Engineer: The target is a response regulator receiver domain-containing protein from Chryseobacterium: MKCIIVNDDSEMRKTIGKLIGHSRGMKLLSVFNSTSEAALFLRDNCVDLVFFDIQMYDVKNLEFIQNISERTFVIYIPEFSPFVNTTKKPQLEQLSESTIAKRFKKGVDEARIFLKLIKKEKPDILDDYFVI

The starting binder is a nanobody: QVQLVETGGGLVQAGGSLRLSCAASGSTLGIASMGWFRQAPGKEREFVATITRYLGSTYYADSVKGRFTISRDNGKNMVYLQMHSLKPEDTAIYYCAASRLFLGEPPRVANYWGQGTQVTVSS

Folding the sequences together gives this model.
Amino acid sequence: MKCIIVNDDSEMRKTIGKLIGHSRGMKLLSVFNSTSEAALFLRDNCVDLVFFDIQMYDVKNLEFIQNISERTFVIYIPEFSPFVNTTKKPQLEQLSESTIAKRFKKGVDEARIFLKLIKKEKPDILDDYFVI
Amino acid sequence: QVQLVETGGGLVQAGGSLRLSCAASGSTLGIASMGWFRQAPGKEREFVATITRYLGSTYYADSVKGRFTISRDNGKNMVYLQMHSLKPEDTAIYYCAASRLFLGEPPRVANYWGQGTQVTVSS
Repeated sequence: MKCIIVNDDSEMRKTIGKLIGHSRGMKLLSVFNSTSEAALFLRDNCVDLVFFDIQMYDVKNLEFIQNISERTFVIYIPEFSPFVNTTKKPQLEQLSESTIAKRFKKGVDEARIFLKLIKKEKPDILDDYFVI
Repeated sequence: QVQLVETGGGLVQAGGSLRLSCAASGSTLGIASMGWFRQAPGKEREFVATITRYLGSTYYADSVKGRFTISRDNGKNMVYLQMHSLKPEDTAIYYCAASRLFLGEPPRVANYWGQGTQVTVSS
């Protein structure tokens, strides 16, 4: 799986990069801190998987997500999760590395199924056999 | 480019049951999850339930756990919300939602929304 990181936090980019490096069958192509640069790269390059966290409520960032090829899987791993107020006071909570790793694995497991289904529809190897 | 159409809303007595359906059409290949949000009068839209497209993992708001069940069809273009033990506080407009993003937790955002279907629970 060829993947990119689109994330505006340098520590999160490093953490996701390490997780990719330890994952079988994954290749990190590039890392971006802006949706504008990522959009240019996605236009000219085949990418299977995007790890995303840039401010989701910005219209520009919503448009970025909507314009990603439907053959590309997008995983959202936020740096902070709003704490559900079950106590006295809501706060933003920084995710632990173990929580980030769990969400990474869940997303990658979904992405592997997605990519298998897309390859069954247009298998490159079978096309090569029949061209001859 | 995704269109979502909800059906199955209506009036039901407290303790009753109702099943909502959502049909997705258009460019559905990139949808990572589908689910339901609801909005009661004068309140913010709140998460109800979601199901992931490929593994079928489910997530529920605490207020509906044990009473509501989300499921999907084999085509993965239909999502259902089976509601049991309905309460007057479940009265809301229920919106089908679809996300381009995989989150792995209860979603706070969705990329595509349906028009909504009214659910009214009388006491």

Where do they meet?

Analyst: The binder's CDR3 pairs its backbone with the target strand at V74 and Y76, while CDR2 covers the target helix around E110, and CDR1 reaches target E70 and F114. Numbering is sequential along each chain, not by an antibody scheme. Nothing here is measured: structures are predicted, and a computed score decides each outcome.

Engineer: What does T to S at binder position 52 do? That CDR2 threonine hydrogen-bonds to target E110.

Analyst: The score is about level, so the starting design remains the incumbent, our best so far. Serine keeps the bond, suggesting that threonine's methyl group adds little.

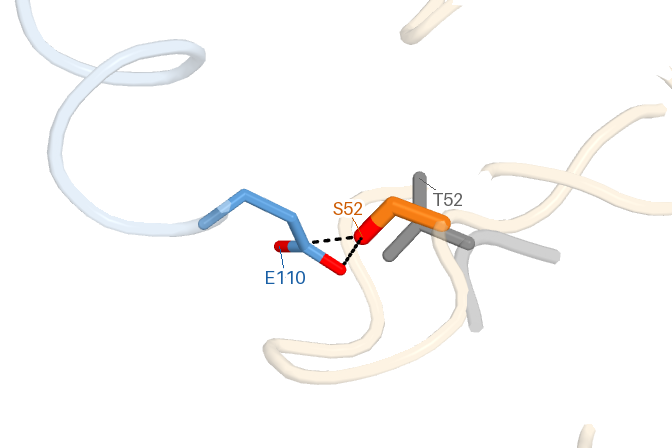
T to S at position 52 beside target E110, with the old side chain gray, the new one orange and the target blue. These views use one predicted model apiece and draw its polar contacts as dashes; the text follows the consensus of the predictions, so the two can differ.

Engineer: In CDR3, take L to S at position 103 with N to F at position 111. The leucine rests on target Y76, and the asparagine grazes target I65.

Analyst: The modelled interaction gets stronger, and both replacements carry forward. Serine only brushes Y76, but phenylalanine settles against target M56, L62, I65 and Q66. Covering that largely hydrophobic patch is a plausible benefit, though neither replacement is tested alone.

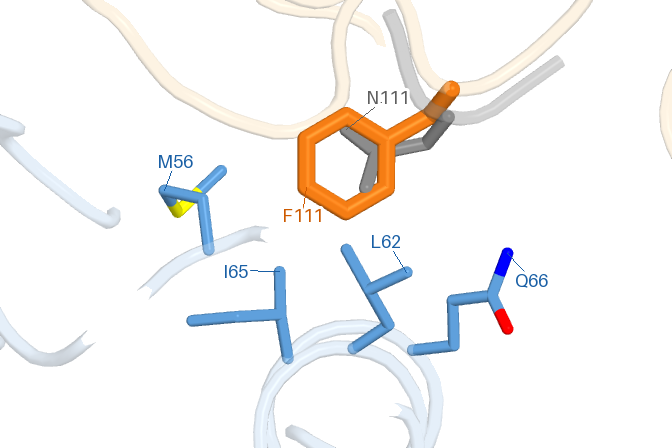
N to F at position 111, with target M56, L62, I65 and Q66.

Engineer: Suppose T to S at position 52, target E110's partner, returns alongside L to V at position 101. That CDR3 leucine sits among target M56, I65, V74 and Y76.

Analyst: This variant is superior by the score and becomes the incumbent. Both positions keep their partners, while binder A32 regains contact with target F73 and binder Y59 hydrogen-bonds to target K106. Serine alone was neutral earlier, so the smaller valine may seat the loop better, although the background has also changed.

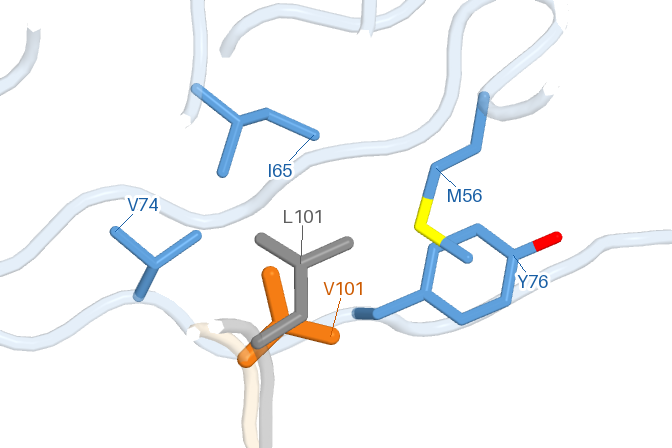
L to V at position 101, with target M56, I65, V74 and Y76.

Engineer: What about R to N at position 100 and E to T at position 105, both in CDR3? The arginine lies against target I65 and hydrogen-bonds to the backbone of S69 and T72. The glutamate forms a salt bridge with target R103.

Analyst: The modelled interaction gets far weaker. The binder shifts, asparagine merely skims target V74, and threonine touches target P82 and R103 without a salt bridge. Losing both polar anchors probably hurts, in unknown shares.

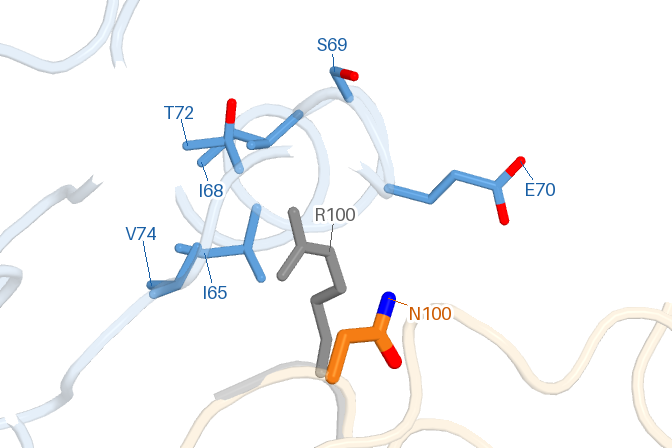
R to N at position 100, near target I65, S69, T72 and V74.

Engineer: And V to F at position 101 with R to E at position 108? Valine occupies the target's M56, I65, V74 and Y76 pocket, and the CDR3 arginine leans on target P82.

Analyst: That is inferior by the score. The pose moves, phenylalanine loses I65, and glutamate finds no lasting partner. The ring may be too bulky for the pocket, but the charge reversal could also contribute.

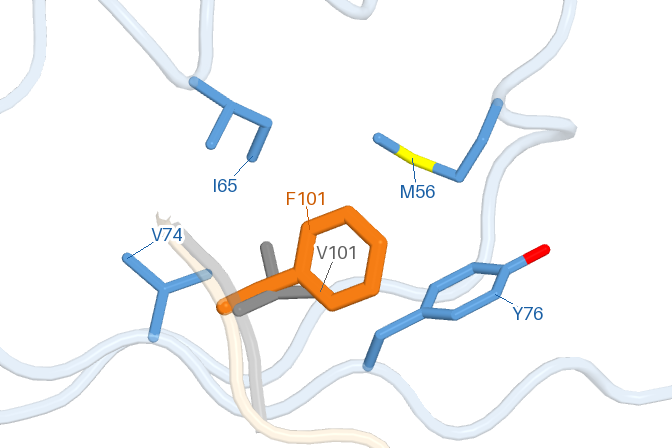
V to F at position 101, with target M56, I65, V74 and Y76.

Engineer: How does F to Y at position 102 fare? This CDR3 residue contacts target F73, K106, G107 and E110, and pairs backbones with V74 and Y76.

Analyst: The modelled interaction is essentially unchanged, so phenylalanine stays. Tyrosine preserves all those contacts, and its hydroxyl seems tolerated without adding anything.

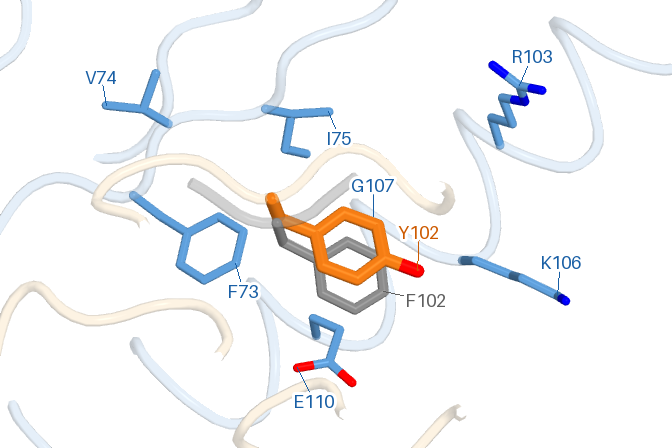
F to Y at position 102, near target F73, K106, G107 and E110.

Engineer: Consider S to I at position 52 with V to E at position 101. Serine bonds to target E110, and valine sits in the pocket by target V74.

Analyst: By the score it is far inferior. No reliable pose emerges, so new contacts cannot be described. Isoleucine lacks the bonding hydroxyl, and glutamate would bring charge into a hydrophobic pocket; either could be costly.

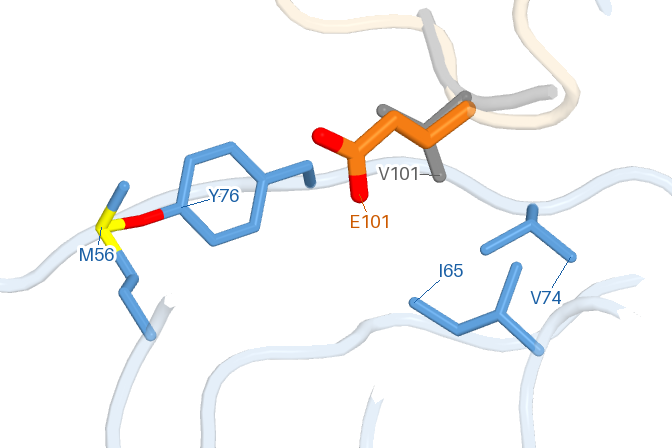
V to E at position 101, with target M56, I65, V74 and Y76.

Engineer: What of R to A at position 100 with V to F at position 101? The arginine holds the target backbone at S69 and T72, next to the valine's pocket.

Analyst: The modelled interaction becomes much weaker, and the binder cannot be placed with confidence. Alanine cannot make arginine's side-chain hydrogen bonds, a loss that may compound crowding by phenylalanine.

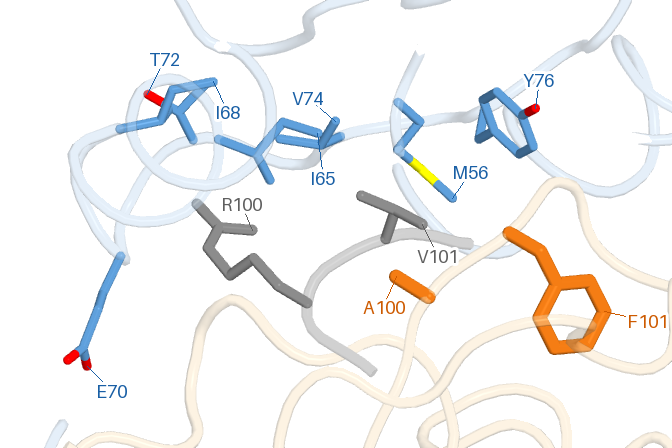
R to A at position 100 and V to F at position 101, laid onto the earlier design's pose near target M56, I65, T72, V74 and Y76.

Engineer: Take Y to S at position 59, in CDR2, with R to N at position 108. Tyrosine hydrogen-bonds to target K106, and arginine touches target P82.

Analyst: The score hardly moves, and the incumbent stands. Serine has no consistent contact, and asparagine only grazes target Y57 and P82, so both old contacts look dispensable.

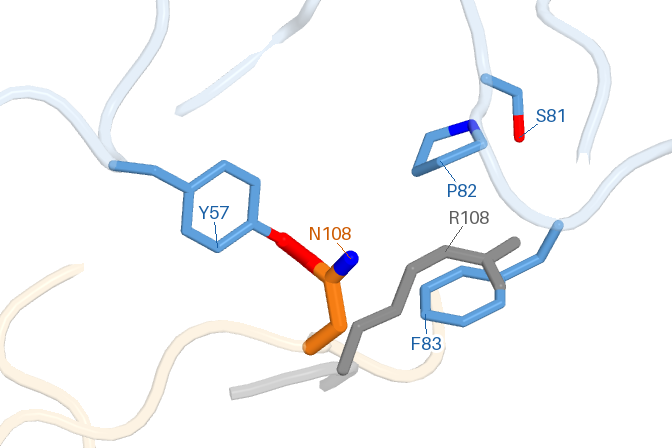
R to N at position 108, with target Y57, S81, P82 and F83.

Engineer: In CDR1, what follows from L to P at position 29? The leucine lies against target E70, F114 and I118.

Analyst: A weaker modelled interaction. Proline scarcely reaches those residues, although binder R108 gains a hydrogen bond to the backbone of target P82. Reduced hydrophobic contact or proline's backbone constraint could explain the drop.

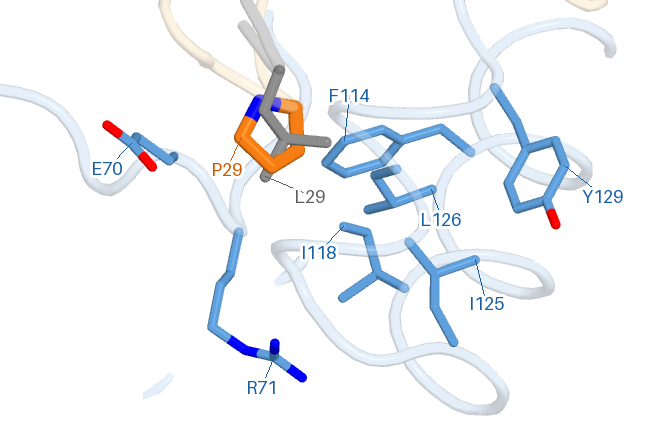
L to P at position 29, near target E70, F114 and I118.

Engineer: Then how about L to W at position 29 with F to L at position 102? The old leucine meets target E70, F114 and I118, and the phenylalanine lies between target F73 and the E110 helix.

Analyst: This variant is far inferior by the score. The binder repositions, with tryptophan against target L117, I118, E121 and K122. The new leucine keeps the backbone pairing but loses target K106, and binder Y54 leaves target F73. Extra bulk at 29, the missing ring at 102, or both may disturb the fit.

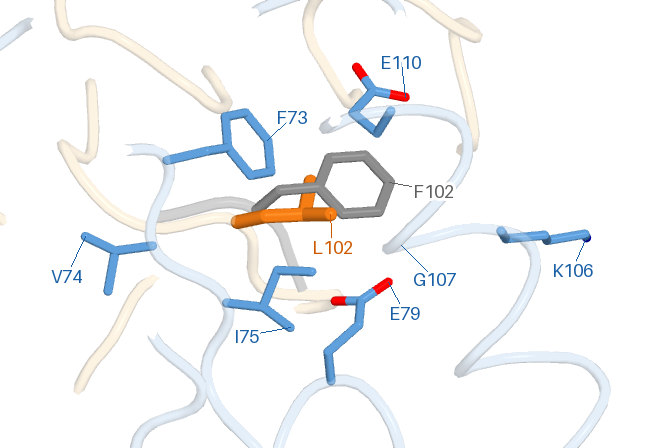
F to L at position 102, near target F73, I75, K106, G107 and E110.

Engineer: And R to K at position 53? That CDR2 arginine has only glancing contact with target E110.

Analyst: It roughly ties the incumbent and is not kept. Lysine has the same marginal contact, consistent with a conservative replacement at a peripheral side chain.

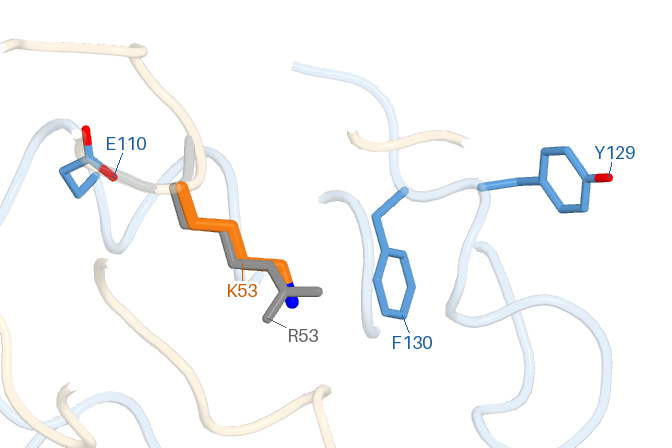
R to K at position 53, with target E110, Y129 and F130.

Engineer: What happens with L to V at position 29 and F to P at position 111? Leucine reaches target E70, F114 and I118, while phenylalanine covers target M56, L62, I65 and Q66.

Analyst: The modelled interaction weakens. Valine retains only E70 and proline only Q66. Both lose their hydrophobic partners, which likely accounts for the decline.

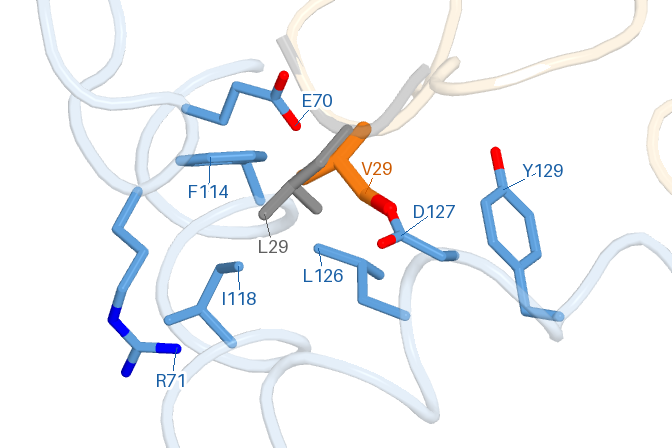
L to V at position 29, near target E70, F114 and I118.

Engineer: What about R to H at position 100, by itself? Arginine contacts target I65 and the backbone at S69 and T72.

Analyst: The score puts it far below the incumbent. Histidine just brushes target V74, while binder V109 loses target Y57 and binder F111 loses target Q66. This isolates position 100 and suggests that the target loop needs arginine's long reach and hydrogen-bond donors.

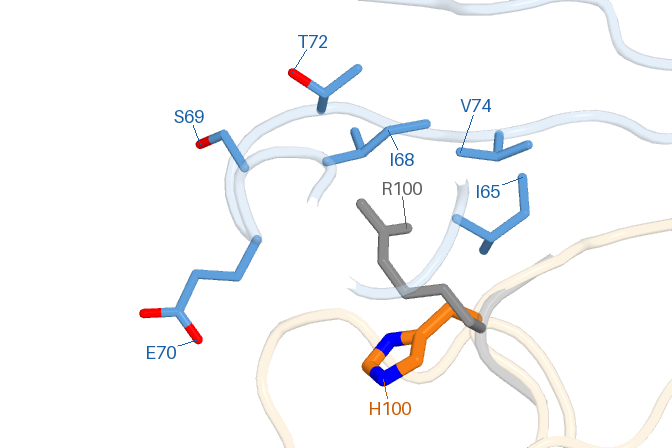
R to H at position 100, near target I65, S69, T72 and V74.

Engineer: How does R to F at position 108 do? The arginine rests on target P82.

Analyst: The modelled interaction gets stronger, making this the incumbent. Phenylalanine has no stable target contact, so its own contacts do not explain the gain. Binder E105 moves its salt bridge from target R103 to K106, which loses its bond to binder Y59. Binder E105 and P106 also gain backbone hydrogen bonds to target R103. The benefit may come indirectly, through the loop's arrangement.

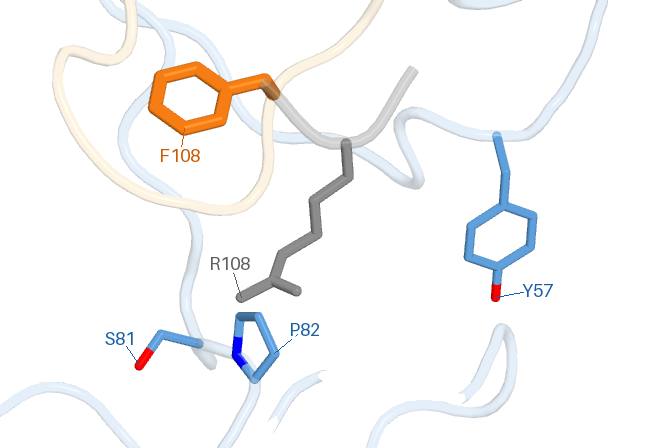
R to F at position 108, with target Y57, S81 and P82.

Engineer: And S to Y at position 103 with P to W at position 107, in CDR3? Serine now touches target Y76, and proline sits on target Y76, P78 and P82.

Analyst: The pair is inferior by the score. Tyrosine spans Y76, P78 and P82, while tryptophan meets target P82 and V84. Binder E105 returns its salt bridge to target R103, and binder R100 loses a hydrogen bond to the backbone of target I68. Larger rings, or the loss of proline's rigidity, may unsettle the loop.

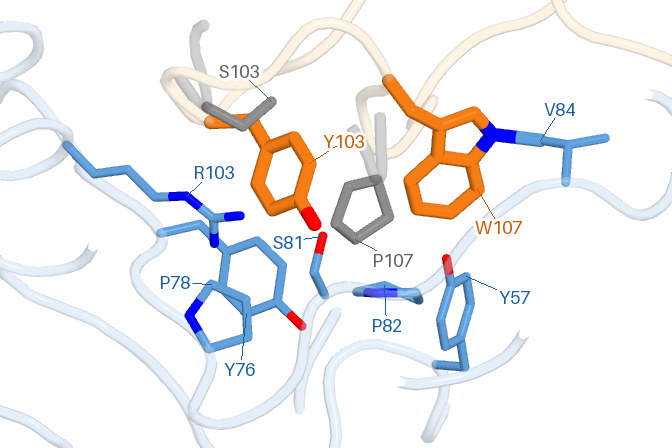
S to Y at position 103 and P to W at position 107, with the old binder laid onto the new pose near target Y76, P78, P82 and V84.

Engineer: Which design comes out best overall?

Analyst: The one with T to S at position 52, L to V at 101, L to S at 103, R to F at 108 and N to F at 111. It is far superior to the start by the score, and its interface is confidently predicted: QVQLVETGGGLVQAGGSLRLSCAASGSTLGIASMGWFRQAPGKEREFVATISRYLGSTYYADSVKGRFTISRDNGKNMVYLQMHSLKPEDTAIYYCAASRVFSGEPPFVAFYWGQGTQVTVSS

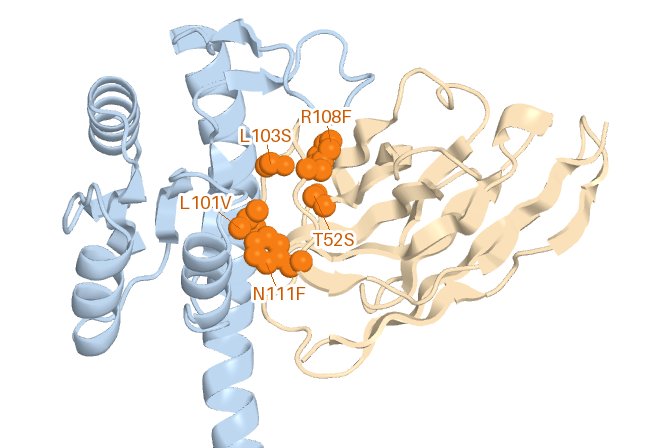
The whole final complex, with the target pale blue, the binder pale orange and side chains that differ from the start as orange spheres.

Engineer: So what does this target want from a binder?

Analyst: The predictions favor a CDR3 with arginine at 100 to hydrogen-bond the target backbone at I68, S69 and T72, and a compact hydrophobic residue at 101 for the neighboring pocket. They favor phenylalanine or tyrosine at 102, where the backbones pair, and phenylalanine at 111 over target L62 and I65. Phenylalanine at 108 appears to help indirectly.

In CDR2, the favored designs keep a small hydroxyl side chain at 52 for target E110, with binder Y54 and L55, never varied, along that helix. Leucine is preferred at 29, although it retains only target E70 in the final model.

The predictions argue most directly against histidine at 100 and proline at 29, and every variant lacking the arginine at 100 falls sharply. On the less certain evidence of paired replacements, they also discourage charge or bulk at 101, proline at 111, and large rings at 103 and 107 together.